The target is the integrase of Phyllobacterium phragmitis.

Target sequence: MGDDLLARHGAVGNIFHRLREWKAQYRSYRFRSVKLPKVTYSRQALTEAQAEVDRIEAELSALPYVPVTRAERKAAVMSQIMALRDQSKPRLSPDGRQMTSLNVTSPGFLVWMLIDEKTWEARAEELIGPEIEGEMTAAEKVQKQQTLSADLRTAQLREVALVDASEGVAYYRSTLPIPALLAVESAA

Starting minibinder: MKDKKEIDIDVILDFFTDSDELEEEFYPVMKKPYDGDSDDTDEVLKEIYKKHIKLIKDIRKVLQTV

The predicted pose of the binder on its target:
Amino acid sequence: MGDDLLARHGAVGNIFHRLREWKAQYRSYRFRSVKLPKVTYSRQALTEAQAEVDRIEAELSALPYVPVTRAERKAAVMSQIMALRDQSKPRLSPDGRQMTSLNVTSPGFLVWMLIDEKTWEARAEELIGPEIEGEMTAAEKVQKQQTLSADLRTAQLREVALVDASEGVAYYRSTLPIPALLAVESAA
Amino acid sequence: MKDKKEIDIDVILDFFTDSDELEEEFYPVMKKPYDGDSDDTDEVLKEIYKKHIKLIKDIRKVLQTV
């Protein structure tokens, strides 16, 4: 057991360990094969492919922190105010002569009785502040995530194909997901 | 109903689940001392990588046949 090449480069053992764990975690294997792209290996091509994967991963990691639009933030605040009012709104007895479920000390009752919708909008506007540079609608964020996820998988498959074509000059990075390594995708 | 790919993966993965078994397969290549000379070290590492990449390709082929 000397200082050998495999001990210095744990990527090989890591890949097979991850394959075993992936299999153990997926008790129902529903997948289909996808085709790896045809590539010509060069060190430059692999470096560029790895950089593209890293770029897309960074964009995906940042996306949850992109604020939704000012209009969506306002709508969310107004919705929460309205929910508090509706939960606290008194009801009438069947003959209409008495208020029931009345709680005069609840904050929602005060909102219902004393504050109109124009005042709520003004407070919501104060709370949410001005437009933030780079806002997206929630729908745009969902679409962007879907686009980036598809682009990421395509880039990962290209990286895998380039490693395959290297004839052993390169090896798979430990960060490549097992489905990309195996060229499979979920079948639902 | 069972997926044939699930069964074939189990057989393939059982062959390659233990890094100690992988080391034993490549033992003659791995025992060469690392001396910092890139030519010899690169060629040994290249051979190890080629064998492991081929194993991954074989797993993909099994998955593609089902």

All structures and binding effects described here are computed predictions, not measurements.

In round 1, binder I56 touches target F16, Y172 and L181, and binder K57 meets target D164. Would I56W+K57H be worth keeping? Not especially; predicted binding barely changes. The binder shifts and W56 reaches target I15, L19, I178 and L182, but contacts lost elsewhere may offset this. The starting design remains the current lead.

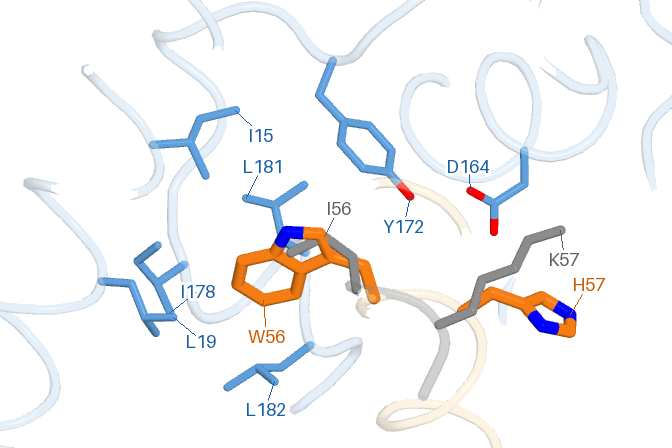
I56W+K57H, old side chains gray and new ones orange, with target I15, L19, D164, Y172 and L182 in blue. The close-ups each come from a single predicted structure, whose polar contacts are dashed; some don't hold up in repeat predictions, and the text doesn't count them.

Binder R60 forms a salt bridge with target D164 and hydrogen bonds to Y172 and the L181 backbone, while binder L63 touches target L182. Does R60K+L63K weaken or strengthen the predicted grip? It weakens it greatly, leaving no reliable pose. Lysine keeps the charge but probably cannot reproduce arginine's hydrogen bonds, though L63K may also contribute.

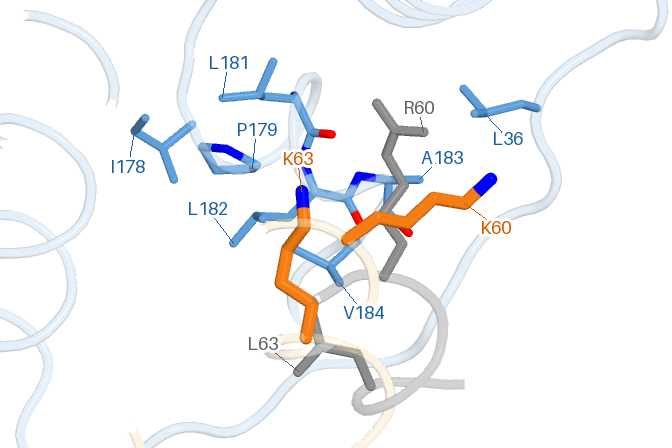
R60K+L63K laid onto the earlier pose, near target L36, L181, L182 and V184.

Binder E6 grazes target R30, and binder H52 rests against target V12, F16 and Y171. Is E6I+H52N expected to enhance or reduce affinity? Neither. I6 lies against target R30 and A187, while N52 keeps only Y171, adding a hydrogen bond. Small gains and losses may cancel.

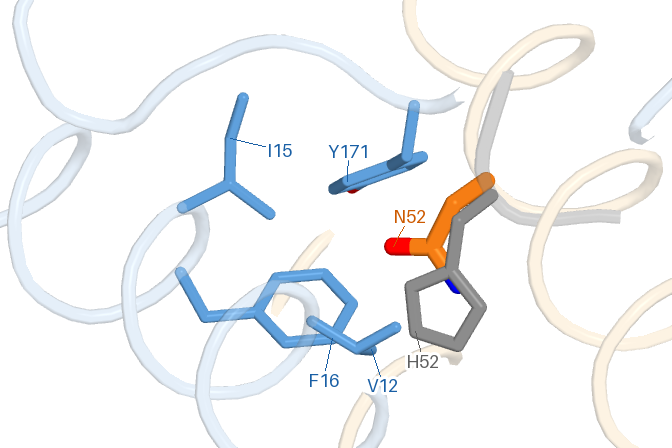
H52N with target V12, I15, F16 and Y171.

The binder's F16 only brushes the target's F16, which binder H52 also touches. Will the target be bound less tightly after F16I+H52Q? No, about equally tightly, as modelled. I16 grazes target R20 and Q52 moves to target Y172, suggesting that histidine is dispensable in this setting.

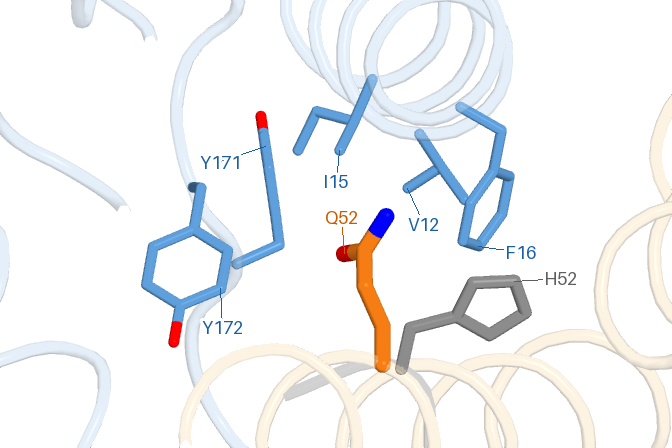
H52Q with target V12, F16, Y171 and Y172.

Binder Y34 has no steady contact, whereas R60 bonds to target D164, Y172 and L181. Is Y34R+R60N harmful or helpful to the complex? It is predicted to be very harmful, and the binder cannot be placed with confidence. Short, neutral asparagine probably cannot maintain those bonds. This echoes round 2, although neither round changes R60 alone.

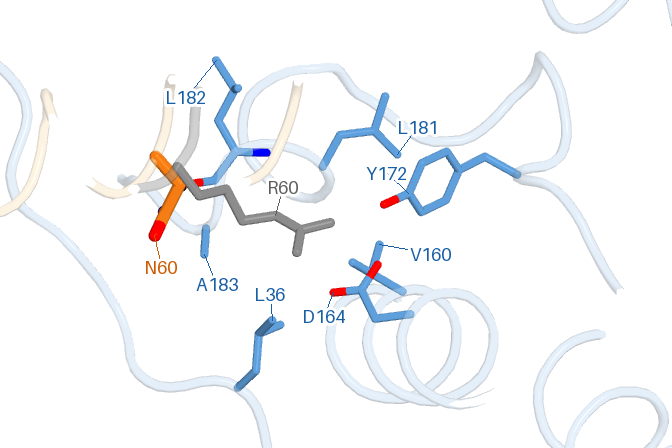
R60N with target L36, D164, Y172 and L181.

On the binder's second helix, K46 touches target G168 and L63 touches target L182. Is the predicted effect of K46T+L63I on affinity positive, negative or null? Essentially null, so the starting design is still the current lead. T46 retains G168, and I63 meets target S33 and V184. Position 63 seems to tolerate another hydrophobic shape.

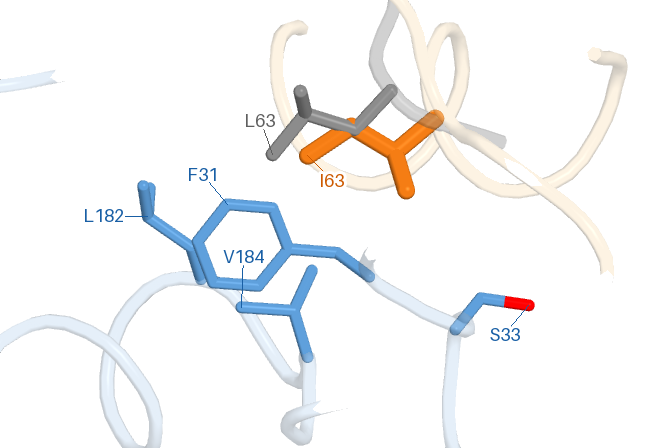
L63I with target F31, S33, L182 and V184.

Binder K57 lies against target D164, and binder Q64 hardly reaches target S33. Would K57Y+Q64H be worth keeping? Yes, predicted binding improves, and this becomes the current lead. H64 settles against target S33 and A183 and hydrogen-bonds to the L182 and A183 backbone, while Y57 has no steady partner. Histidine seems the likelier contributor, but the changes are not separated and contacts also move elsewhere.

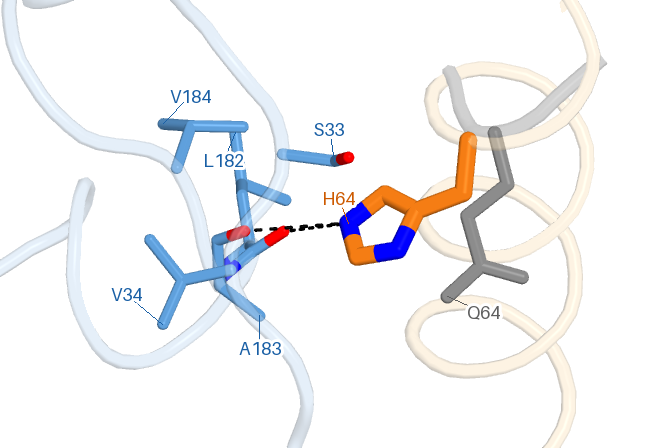
Q64H with target S33, L182, A183 and V184.

Binder K2 makes no lasting contact, while I53 sits among target V163, D164, Y171 and Y172. Does K2G+I53F weaken or strengthen the predicted grip? It weakens it greatly. F53 loses D164, and the binder's first helix gives up contacts with target L5, L19 and K23. The ring may be too bulky here, and glycine may loosen the binder's N-terminus.

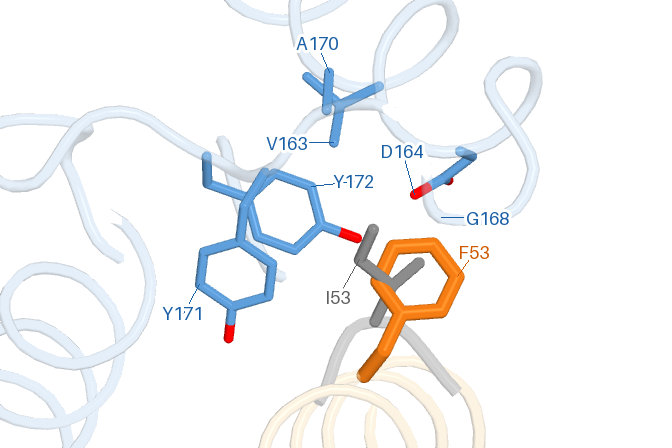
I53F with target V163, D164, Y171 and Y172.

Binder I9 nestles among target W22, K23, Y26 and F31, and I53 still occupies its site beside target D164. Is I9W+I53F expected to enhance or reduce affinity? It is expected to reduce it. W9 touches only target Y26 and R27, F53 again loses D164, and binder I7 loses its backbone bond to target F31. Either larger side chain could be disturbing the fit.

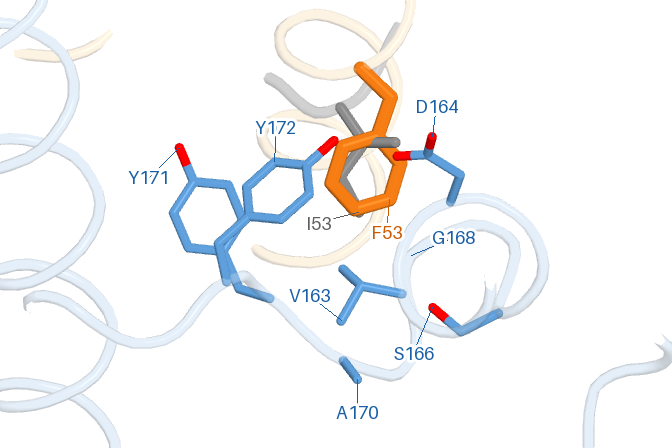
I53F with target V163, D164, S166, Y171 and Y172.

With I9 in that same niche, binder H52 touches target V12 and F16 and hydrogen-bonds to Y171. Will the target be bound less tightly after I9W+H52N? Yes, far less tightly, by prediction. The binder shifts, leaving W9 on target Y29 and F31 and N52 on V12 alone, and I7 again loses its backbone bond. Tryptophan is the likelier culprit, since H52N was tolerated in round 3, albeit in an earlier design.

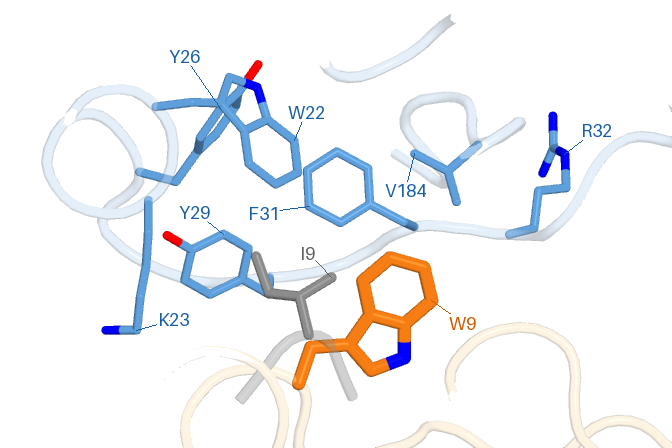
I9W with target W22, K23, Y26, Y29 and F31.

Binder K4 and P33 only graze target R32 and D3, respectively. Is K4P+P33Y harmful or helpful to the modelled complex? Helpful, and it becomes the current lead. P4 rests on target R30, R32 and A187, while Y33 merely brushes target L5. Binder K5 takes over from I7 in pairing with the target's F31 backbone. Proline may steady this strand alignment, though its effect is not isolated.

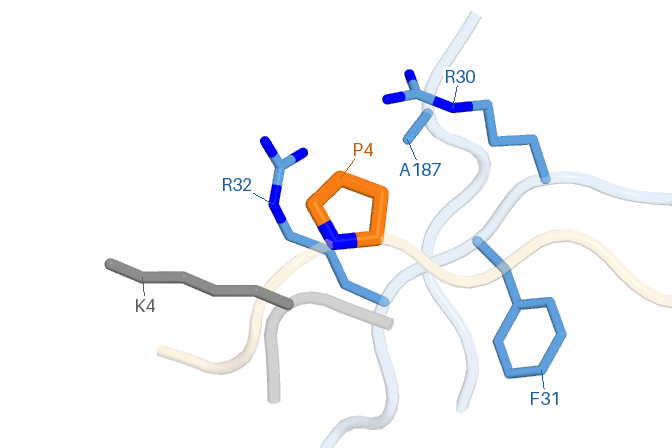
K4P with target R30, F31, R32 and A187.

Binder M30 touches target L5 and H9, while binder Y34 touches target L5 and L6 and hydrogen-bonds to H9. Is the predicted effect of M30I+Y34W on affinity positive, negative or null? Negative. I30 keeps both partners, but W34 keeps only L6. Losing tyrosine's hydrogen bond is a plausible cause, although isoleucine also suits a helix less well than methionine.

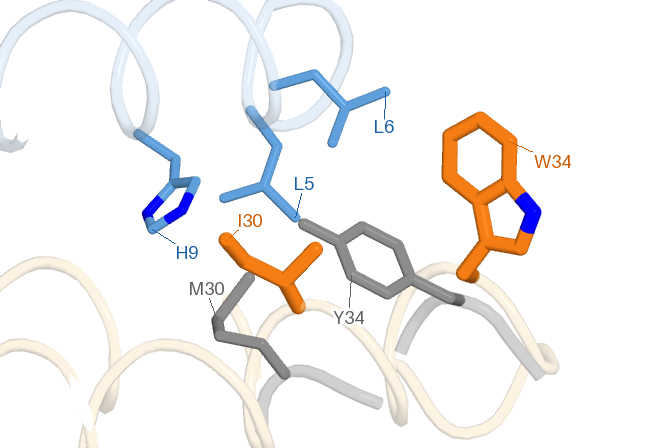
M30I+Y34W with target L5, L6 and H9.

Binder F16 now touches target F16, L19, R20 and K23, and binder I56 meets target F16, Y172 and L181. Would F16I+I56F be worth keeping? Yes, predicted binding improves, making this the current lead. F56 adds target I15 and L182, I16 keeps L19 and R20, and binder R60 regains a hydrogen bond to target Y172 lost in round 7. Fuller packing at 56, less crowding at 16, or both may be responsible.

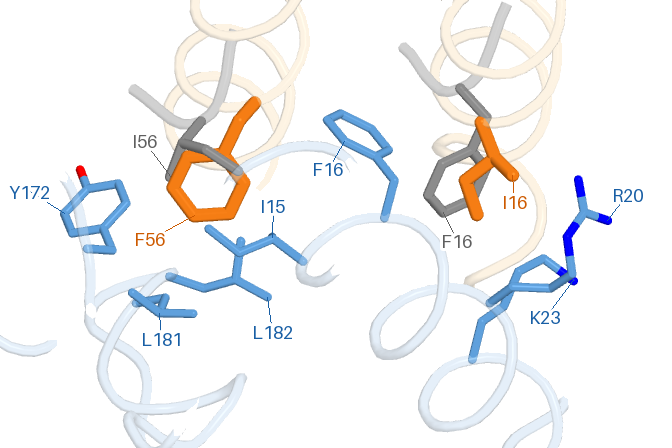
F16I+I56F with target I15, F16, R20, Y172, L181 and L182.

In the binder's strand, K5 and I7 pair with the backbone of target F31 and Y29, respectively, and K5 also hydrogen-bonds to target S33. Does K5F+I7P weaken or strengthen the predicted grip? It weakens it greatly. Both residues still touch F31, but the bonds to Y29 and S33 vanish. Proline lacks a backbone NH and probably disrupts the pairing, while phenylalanine offers no polar side chain.

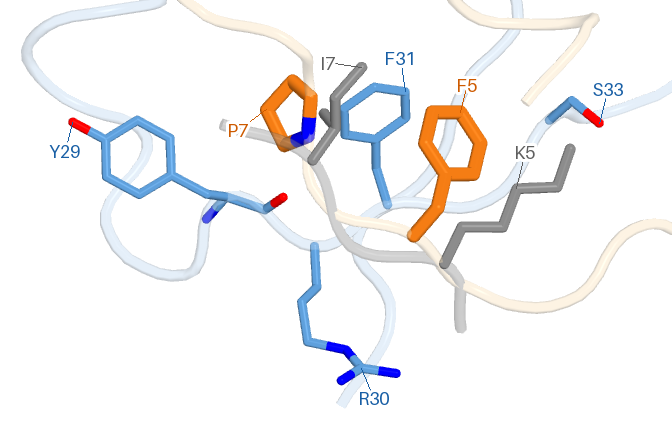
K5F+I7P with target Y29, R30, F31 and S33.

Besides making those bonds, binder K5 and I7 both lean on target F31. Is K5W+I7V expected to enhance or reduce affinity? It is expected to reduce it. W5 now pairs with target S33 and V7 with F31, while binder P4 leaves target R30 and R32. The strand appears to slip into a less favorable alignment.

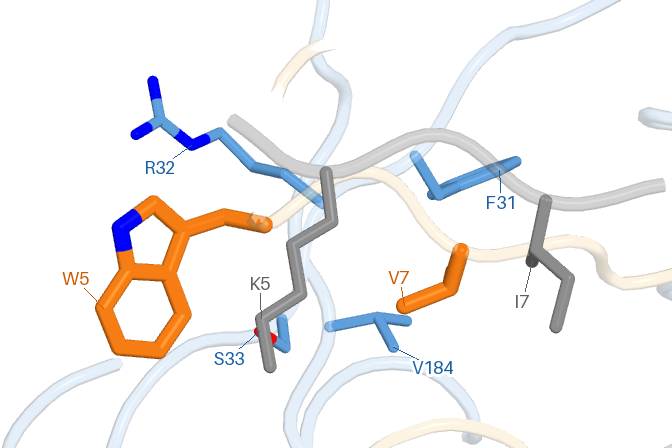
K5W+I7V with target F31, R32, S33 and V184, the old binder laid onto the new pose.

Binder D42 touches target L5, and binder F56 contacts target I15, F16, Y172, L181 and L182. Will the target be bound less tightly after D42N+F56L? No, predicted binding is about equal, and the current lead stays. N42 grazes target G2 and L5, while L56 keeps I15, F16 and Y172. An aromatic ring at 56 therefore seems unnecessary.

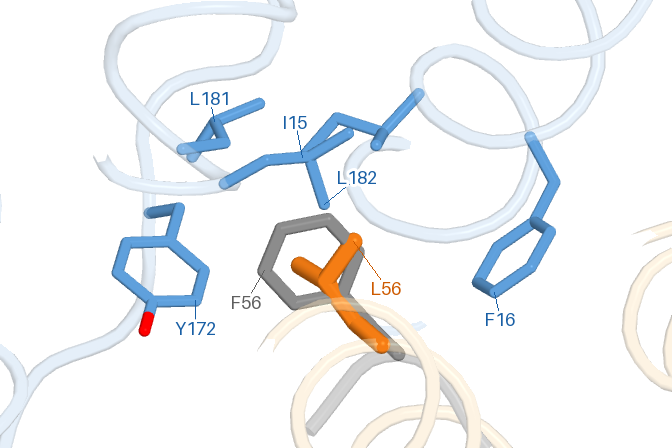
F56L with target I15, F16, Y172, L181 and L182.

The best design comes from round 13 and carries K4P+F16I+P33Y+I56F+K57Y+Q64H. It is predicted to bind far better than the start, with a confidently modelled interface.

Final sequence: MKDPKEIDIDVILDFITDSDELEEEFYPVMKKYYDGDSDDTDEVLKEIYKKHIKLFYDIRKVLHTV

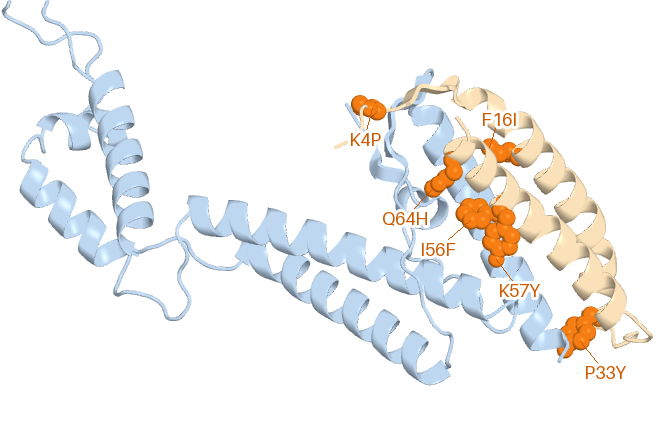
The final complex, target pale blue and binder pale orange, with side chains that differ from the start as orange spheres.

Because changes come in pairs, the preferences of single positions are inferences. On the binder's second helix, the predictions favor arginine at 60 to engage target D164, Y172 and L181, and histidine at 64 to bond to the target backbone at L182 and A183. They favor a compact isoleucine at 53, a hydrophobic residue such as phenylalanine or leucine at 56, and leucine or isoleucine at 63.

On the first helix, they favor isoleucine at 9 against target W22 and Y26, isoleucine at 16 against target L19 and R20, and tyrosine at 34 near target L6. The binder's N-terminus fares best with P4, K5 and I7, which lie along the target strand from Y29 to S33.

The predictions argue against replacing R60, putting lysine at 63, placing large aromatics at 5, 9 or 53, introducing proline at 7, or combining M30I with Y34W.